# A nanobody against a DUF6129 domain-containing protein

The target was a DUF6129 domain-containing protein from Pseudomonadota.

Target sequence: MIAEDTLAKVVAQVDSVGLGEATITALRQAWPGVHFTYCSEDEVPARLKPVADGRDFGVYLVSGAEHCVAFTDHLEAATGLVLAARSEED

Starting nanobody (both chains numbered sequentially): EVQLVESGGGLVQAGGSLRLFCAASGFTGSGYIDAWLRQAPGKRREWVALIQSDGDTLYADSVKDRFTISRDNAKNTVSLQMNSLKPEDTAIYFCARLDPQLQLLWGQGTQVTVSS

All structures and binding changes here were computed, not measured.

## The CDRs and the target's His67–Phe71 loop

The first design changed the nanobody's Tyr32 to Leu, Leu50 to Thr, Ser53 to Thr and Pro100 to Asp. On the target, Tyr32 had grazed Val69, Leu50 had rested on Pro45 and Phe71, Ser53 had touched Cys68 and hydrogen-bonded to Val69's backbone, and Pro100 had covered His67 through Val69. Computed binding fell sharply. No reliable pose emerged, and no single mutation could be blamed.

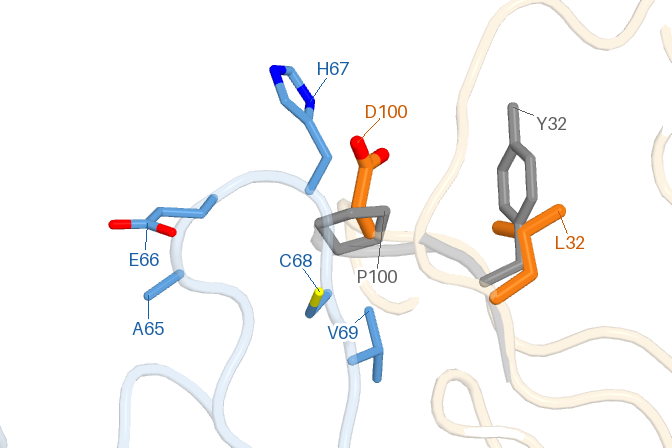
Pro100 to Asp and Tyr32 to Leu beside target Ala65 through Val69, with old side chains gray, new ones orange and target residues blue. The close-ups each come from a single predicted structure, whose polar contacts are dashed; the text counts only contacts that most of the models share.

The next design combined Ser30 to Gly, Ser53 to Gly, Tyr59 to Gln and Leu98 to His. Apart from Ser53, these were peripheral: Ser30 brushed the target's His67, Leu98 brushed its Thr37 and Val69, and Tyr59 had no lasting contact. It was predicted to bind far more weakly than the start. Its placement was uncertain, leaving the cause open.

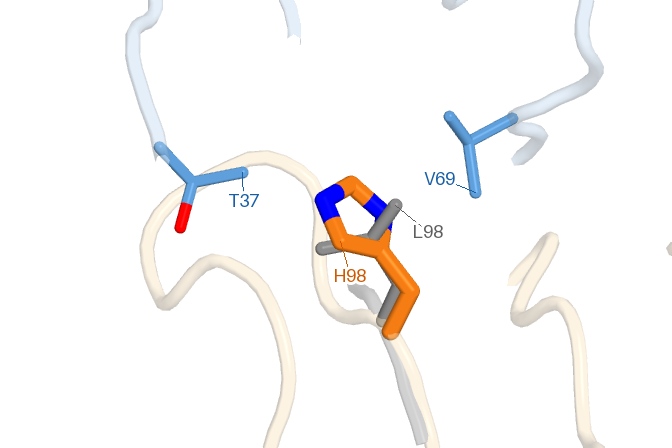
Leu98 to His, overlaid on the earlier pose, near target Thr37 and Val69.

## CDR3 and the target's strands

Pro100 to Lys, Leu102 to Val and Leu104 to Phe came together. Pro100 lay on the target's loop, Leu102 nestled against its His35, Phe36, Thr37, Val62, Gly80 and Leu81, and Leu104 skimmed its Thr37 through Cys39. The design underperformed the start in silico. Lys100 held only the target's His67, and Val102 only its His35 and Val62. Phe104 settled against its Thr37 and Cys39, apparently without making up the loss.

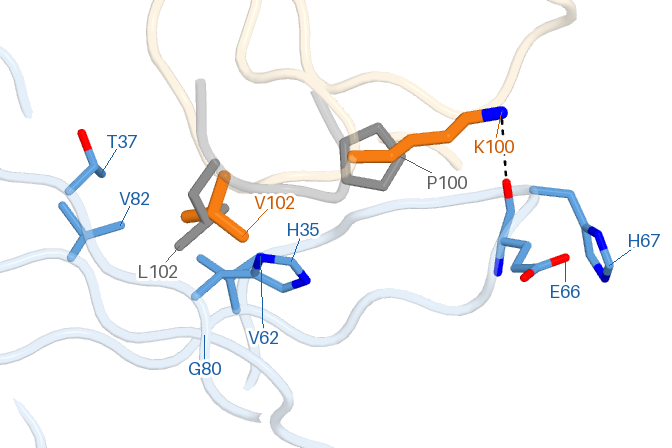
Leu102 to Val and Pro100 to Lys with target His35, Thr37, Val62 and His67.

Leu102 to Glu, alone, altered that same contact with the target's strands. It was expected to reduce affinity greatly. The model could not place the nanobody with confidence, probably because burying a carboxylate on a largely nonpolar patch is costly.

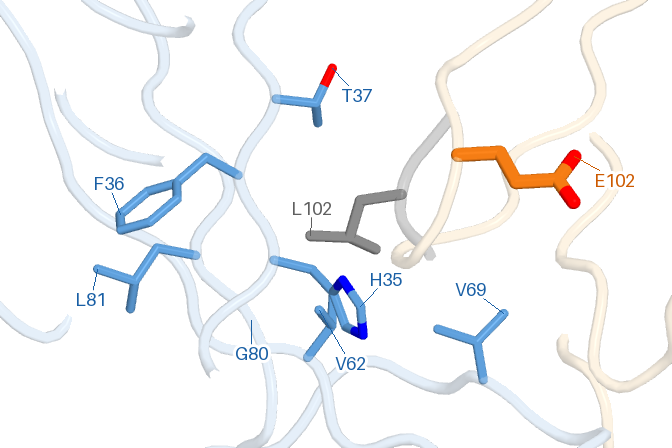
Leu102 to Glu, overlaid on the earlier pose, among target His35, Phe36, Thr37, Val62 and Leu81.

Another design carried Gly31 to Ala, Tyr32 to Met, Ser53 to Arg and Leu98 to Thr. Gly31 had made backbone hydrogen bonds to the target's His67 and Val69; Ser53 also bonded to that valine, which Tyr32 and Leu98 only grazed. Computed binding dropped far below the start. There was no trustworthy pose, though arginine may have been too bulky for such a close backbone pairing.

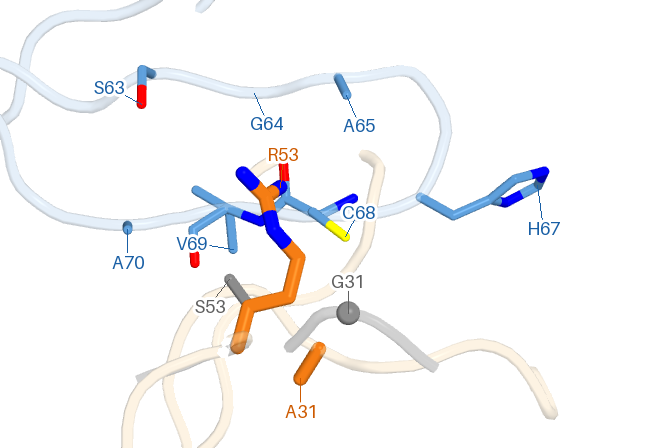
Ser53 to Arg and Gly31 to Ala, overlaid on the earlier pose, beside target His67 through Ala70.

Pro100 to Arg, Gln101 to Glu and Gln103 to Asn followed. Pro100 had covered the target's His67 through Val69, Gln101 had leaned on its His35, and Gln103 had no regular partner. The combination was expected to enhance affinity and became the best design so far. Arg100 touched the target's Gly64 and Val69 and hydrogen-bonded to its Glu66 backbone. Glu101 stayed on the target's His35, Asn103 stayed free, and the nanobody's Gly31 lost its bond to Val69. Arginine's reach and hydrogen-bond donors plausibly suited the loop's exposed carbonyls, but its effect was never isolated.

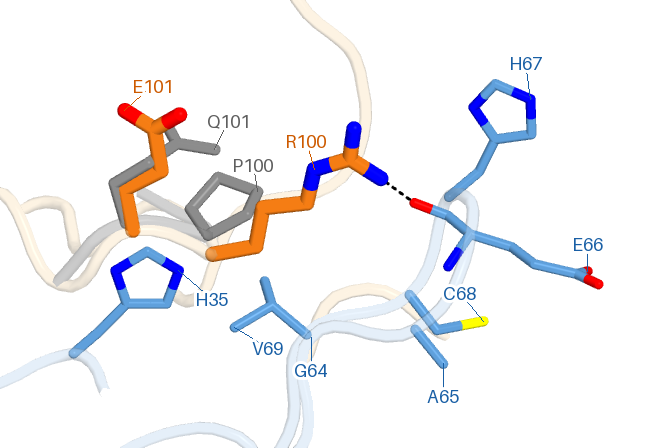
Pro100 to Arg and Gln101 to Glu with target His35 and Gly64 through Val69.

Onto that design went Ser53 to Ala, Asp99 to Gly, Glu101 to Asp and Leu102 to Val. Ser53 bonded to the target's Val69 and Asp99 skimmed it, while Glu101 and Leu102 met the strands around its His35. The result was predicted to bind much more weakly. Ala53 kept the backbone pairing but lacked the hydroxyl's bond, Gly99 and Asp101 kept their contacts, and Val102 let go of the target's Phe36, Gly80 and Leu81. A smaller residue at 102 and a looser CDR3 may both have contributed.

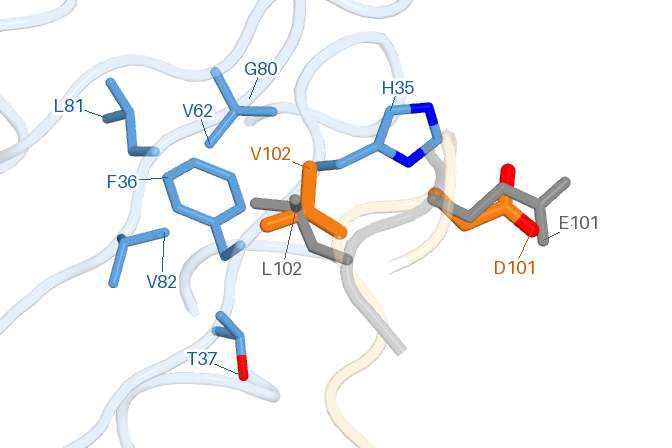
Leu102 to Val and Glu101 to Asp against target His35, Phe36, Thr37, Val62, Gly80 and Leu81.

## CDR2 and the target's Pro45 and Phe71

Leu58 to Val shortened a nanobody side chain resting on the target's Pro45. It badly underperformed the best design so far in silico. No dependable pose was found; perhaps valine could not reach the proline ring.

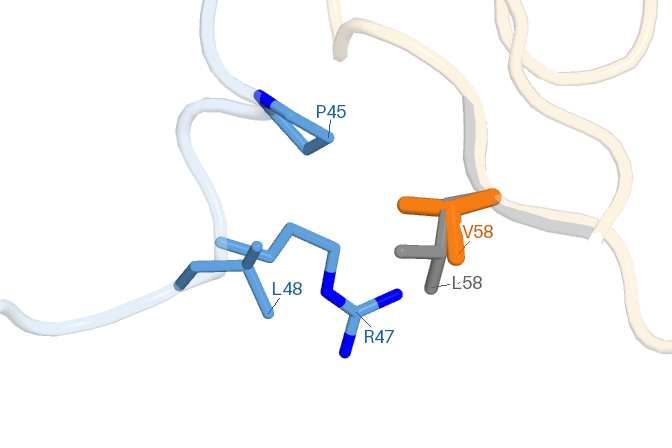
Leu58 to Val, overlaid on the earlier pose, near target Pro45, Arg47 and Leu48.

Ser30 to Thr, Ile33 to Leu, Ser53 to Gly and Arg100 to His were tried together. Along the target's loop, Ser30 had brushed His67, Ile33 had covered Val69 through Phe71, Ser53 had bonded to Val69, and Arg100 had bonded to Glu66. Computed binding went down steeply. With the pose unresolved, contacts offered no explanation.

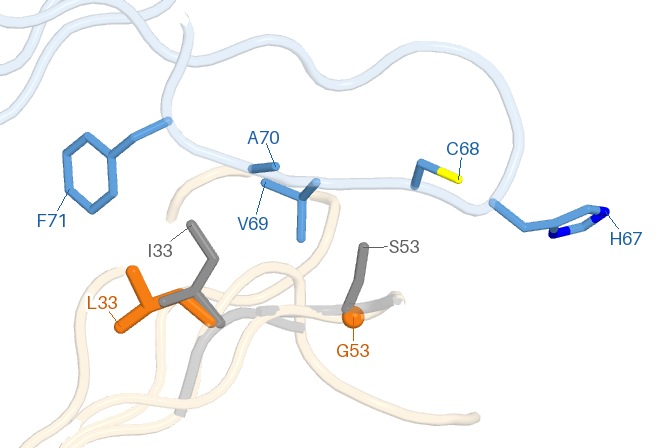
Ile33 to Leu and Ser53 to Gly, overlaid on the earlier pose, along target His67 through Phe71.

Leu50 to Trp enlarged the residue lying on the target's Pro45 and Phe71. The mutation was expected to hurt. Trp50 kept both partners, but the nanobody's Ile33 and Gln52 came off the target's Ala70, and its Trp47 came off the target's Ala46. The large indole probably displaced its neighbours.

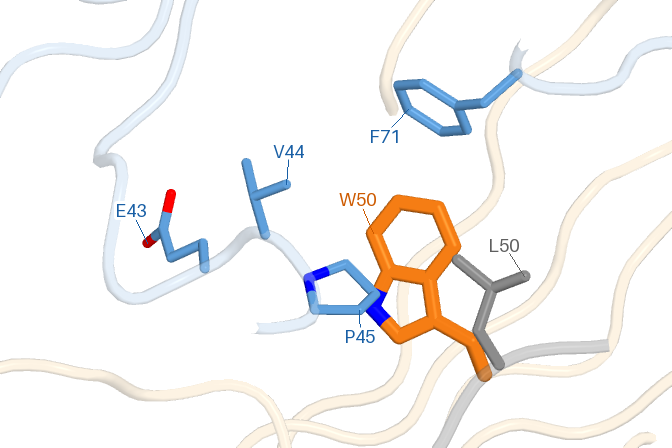
Leu50 to Trp with target Glu43, Val44, Pro45 and Phe71.

Leu50 to Ile changed the shape, but not the size, of the side chain on that same pair. This design was predicted to bind far more weakly. Its pose was unreliable, but branching next to the backbone may have fitted poorly here.

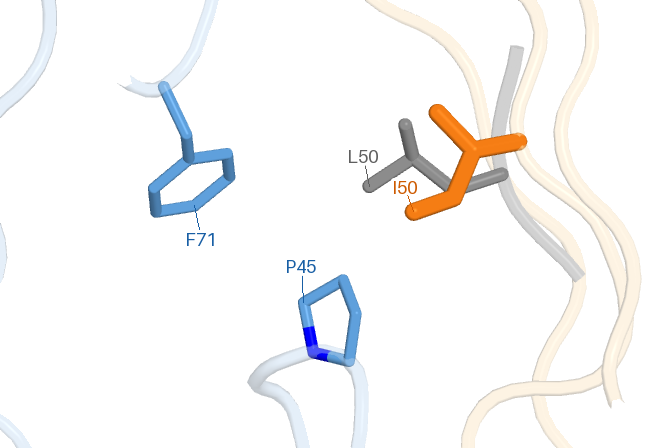
Leu50 to Ile near target Pro45 and Phe71.

Then came Ser30 to Arg, Ile33 to Leu, Leu50 to Val and Leu102 to Ile. On the target, Ser30 had grazed His67, Ile33 and Leu50 had shared Phe71, and Leu102 had sat on the strands. Together they were expected to reduce affinity greatly. Arg30 found no steady partner, Leu33 kept its contacts, Val50 lost the target's Phe71, and Ile102 held only its His35 and Val62. Backbone bonds gained by the nanobody's Gly31 and Glu101 apparently did not compensate. Val50 was a plausible culprit, given how isoleucine had fared there.

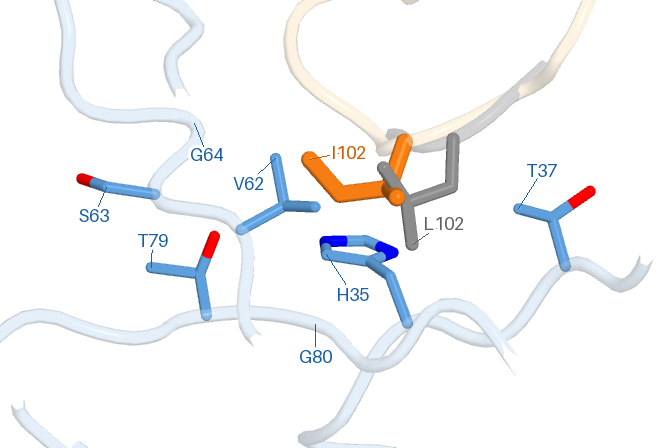
Leu102 to Ile with target His35, Thr37, Val62 and Gly80.

## The rim of the target's loop and the neighbouring strands

Gly31 to Leu added a side chain where the best design so far only skimmed the target's His67 and Val69. Computed binding went up, and the mutation was carried forward. Leu31 lay against the target's His67, and the nanobody's Arg100 gained a hydrogen bond to the target's Gly64 backbone. Covering the histidine ring may have steadied this edge.

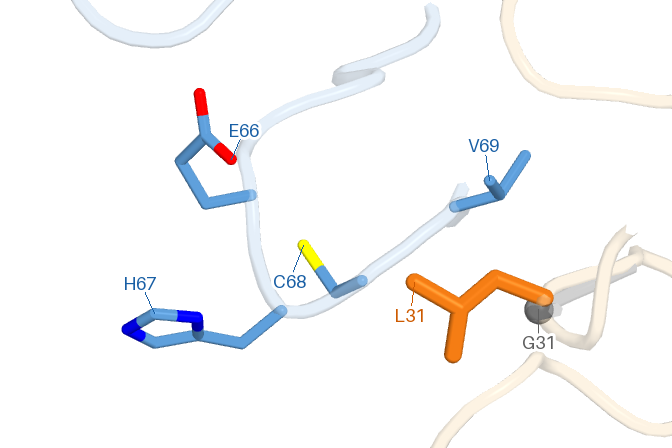
Gly31 to Leu beside target Glu66 through Val69.

The following design combined Leu31 to Gly, Leu50 to Tyr, Ser53 to Gly and Asp56 to Ser. On the target, Leu31 had touched His67, Leu50 had touched Pro45 and Phe71, and Ser53 had touched Cys68 and bonded to Val69; Asp56 had no steady contact. It outperformed its parent in silico and became the best design so far. Tyr50 kept both partners and hydrogen-bonded to the target's Glu43 backbone. Gly31 and Gly53 each paired with the target's Val69 backbone, and Ser56 stayed free.

Tyrosine, slimmer than tryptophan and tipped with a hydroxyl, was a likely contributor, though never tested alone. Gly53 had also appeared in two designs with much lower computed binding, so its effect may have depended on its companions.

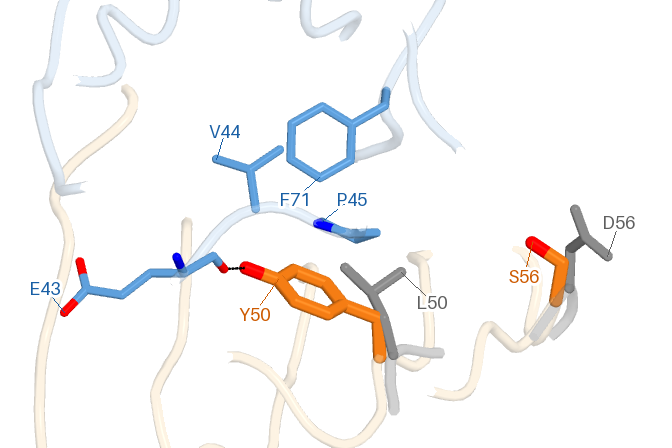
Leu50 to Tyr and Asp56 to Ser with target Glu43, Val44, Pro45 and Phe71.

Gln52 to Phe replaced a residue that touched the target's Ala70 and hydrogen-bonded to its Phe71 backbone. It was expected to hurt severely. No convincing pose remained, perhaps because a phenyl ring adds bulk and cannot supply the amide's bond.

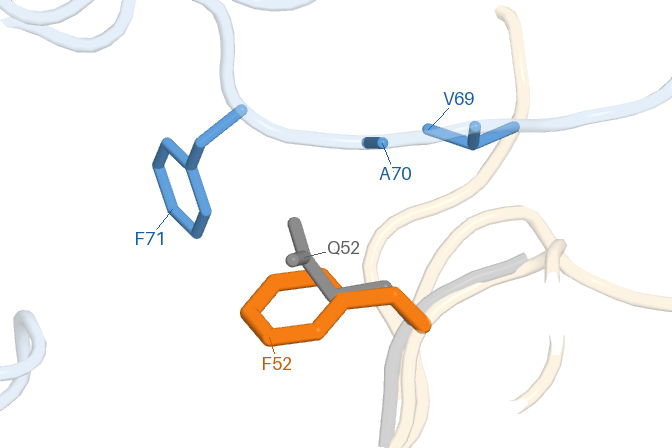
Gln52 to Phe, overlaid on the earlier pose, beside target Val69, Ala70 and Phe71.

Leu102 to Ile, now alone, revisited the contact with the target's strands from His35 to Leu81. Computed binding was essentially unchanged, and leucine was kept. Ile102 touched only the target's His35 and Val62, but the nanobody's Glu101 gained a backbone bond to that histidine and its Leu104 settled on the target's Thr37. These shifts may have offset the loss, so reduced contact at 102 need not have explained the earlier declines.

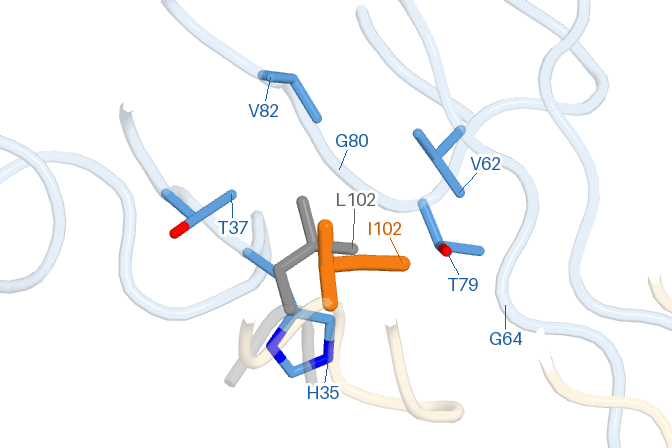
Leu102 to Ile among target His35, Thr37, Val62, Gly80 and Val82.

## What this target wants

The best design overall carried Leu50 to Tyr, Ser53 to Gly, Asp56 to Ser, Pro100 to Arg, Gln101 to Glu and Gln103 to Asn. It was predicted to bind far more tightly than the start, with a confidently modelled interface.

Final nanobody: EVQLVESGGGLVQAGGSLRLFCAASGFTGSGYIDAWLRQAPGKRREWVAYIQGDGSTLYADSVKDRFTISRDNAKNTVSLQMNSLKPEDTAIYFCARLDRELNLLWGQGTQVTVSS

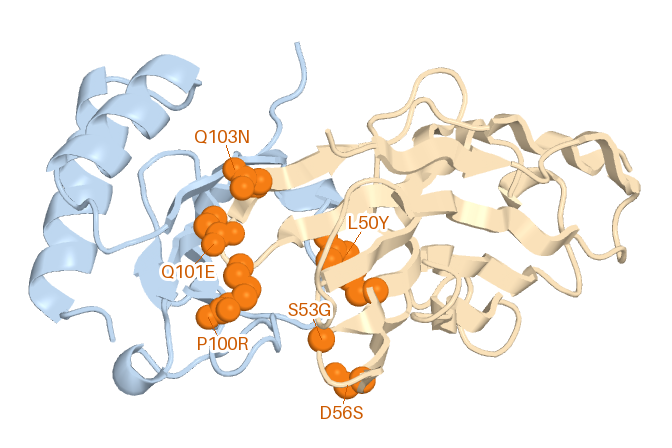
The whole final complex, with the target pale blue, the nanobody pale orange and side chains that differ from the start as orange spheres.

Along the target's loop, the predictions favored backbone pairing with Val69 from small residues at nanobody positions 31 and 53, although leucine also served at 31. Ile33 covered the target's Val69 through Phe71, Gln52 supplied a polar bond to its Phe71 backbone, and Arg100 ended up bonding to its Gly64 and His67. Over the target's Pro45, they favored leucine at 58 and tyrosine or leucine at 50. The target's strands suited a hydrophobic leucine or isoleucine at 102.

The nanobody's framework, never mutated, also carried the interface. Arg44 and Arg45 formed salt bridges with the target's Asp42 and Glu43, Leu37 and Trp106 flanked that glutamate, and Trp47 lay along the target's Asp42 through Ala46.

The clearest things to avoid, each predicted to weaken binding on its own, were glutamate at 102, valine at 58, phenylalanine at 52, and isoleucine or tryptophan at 50.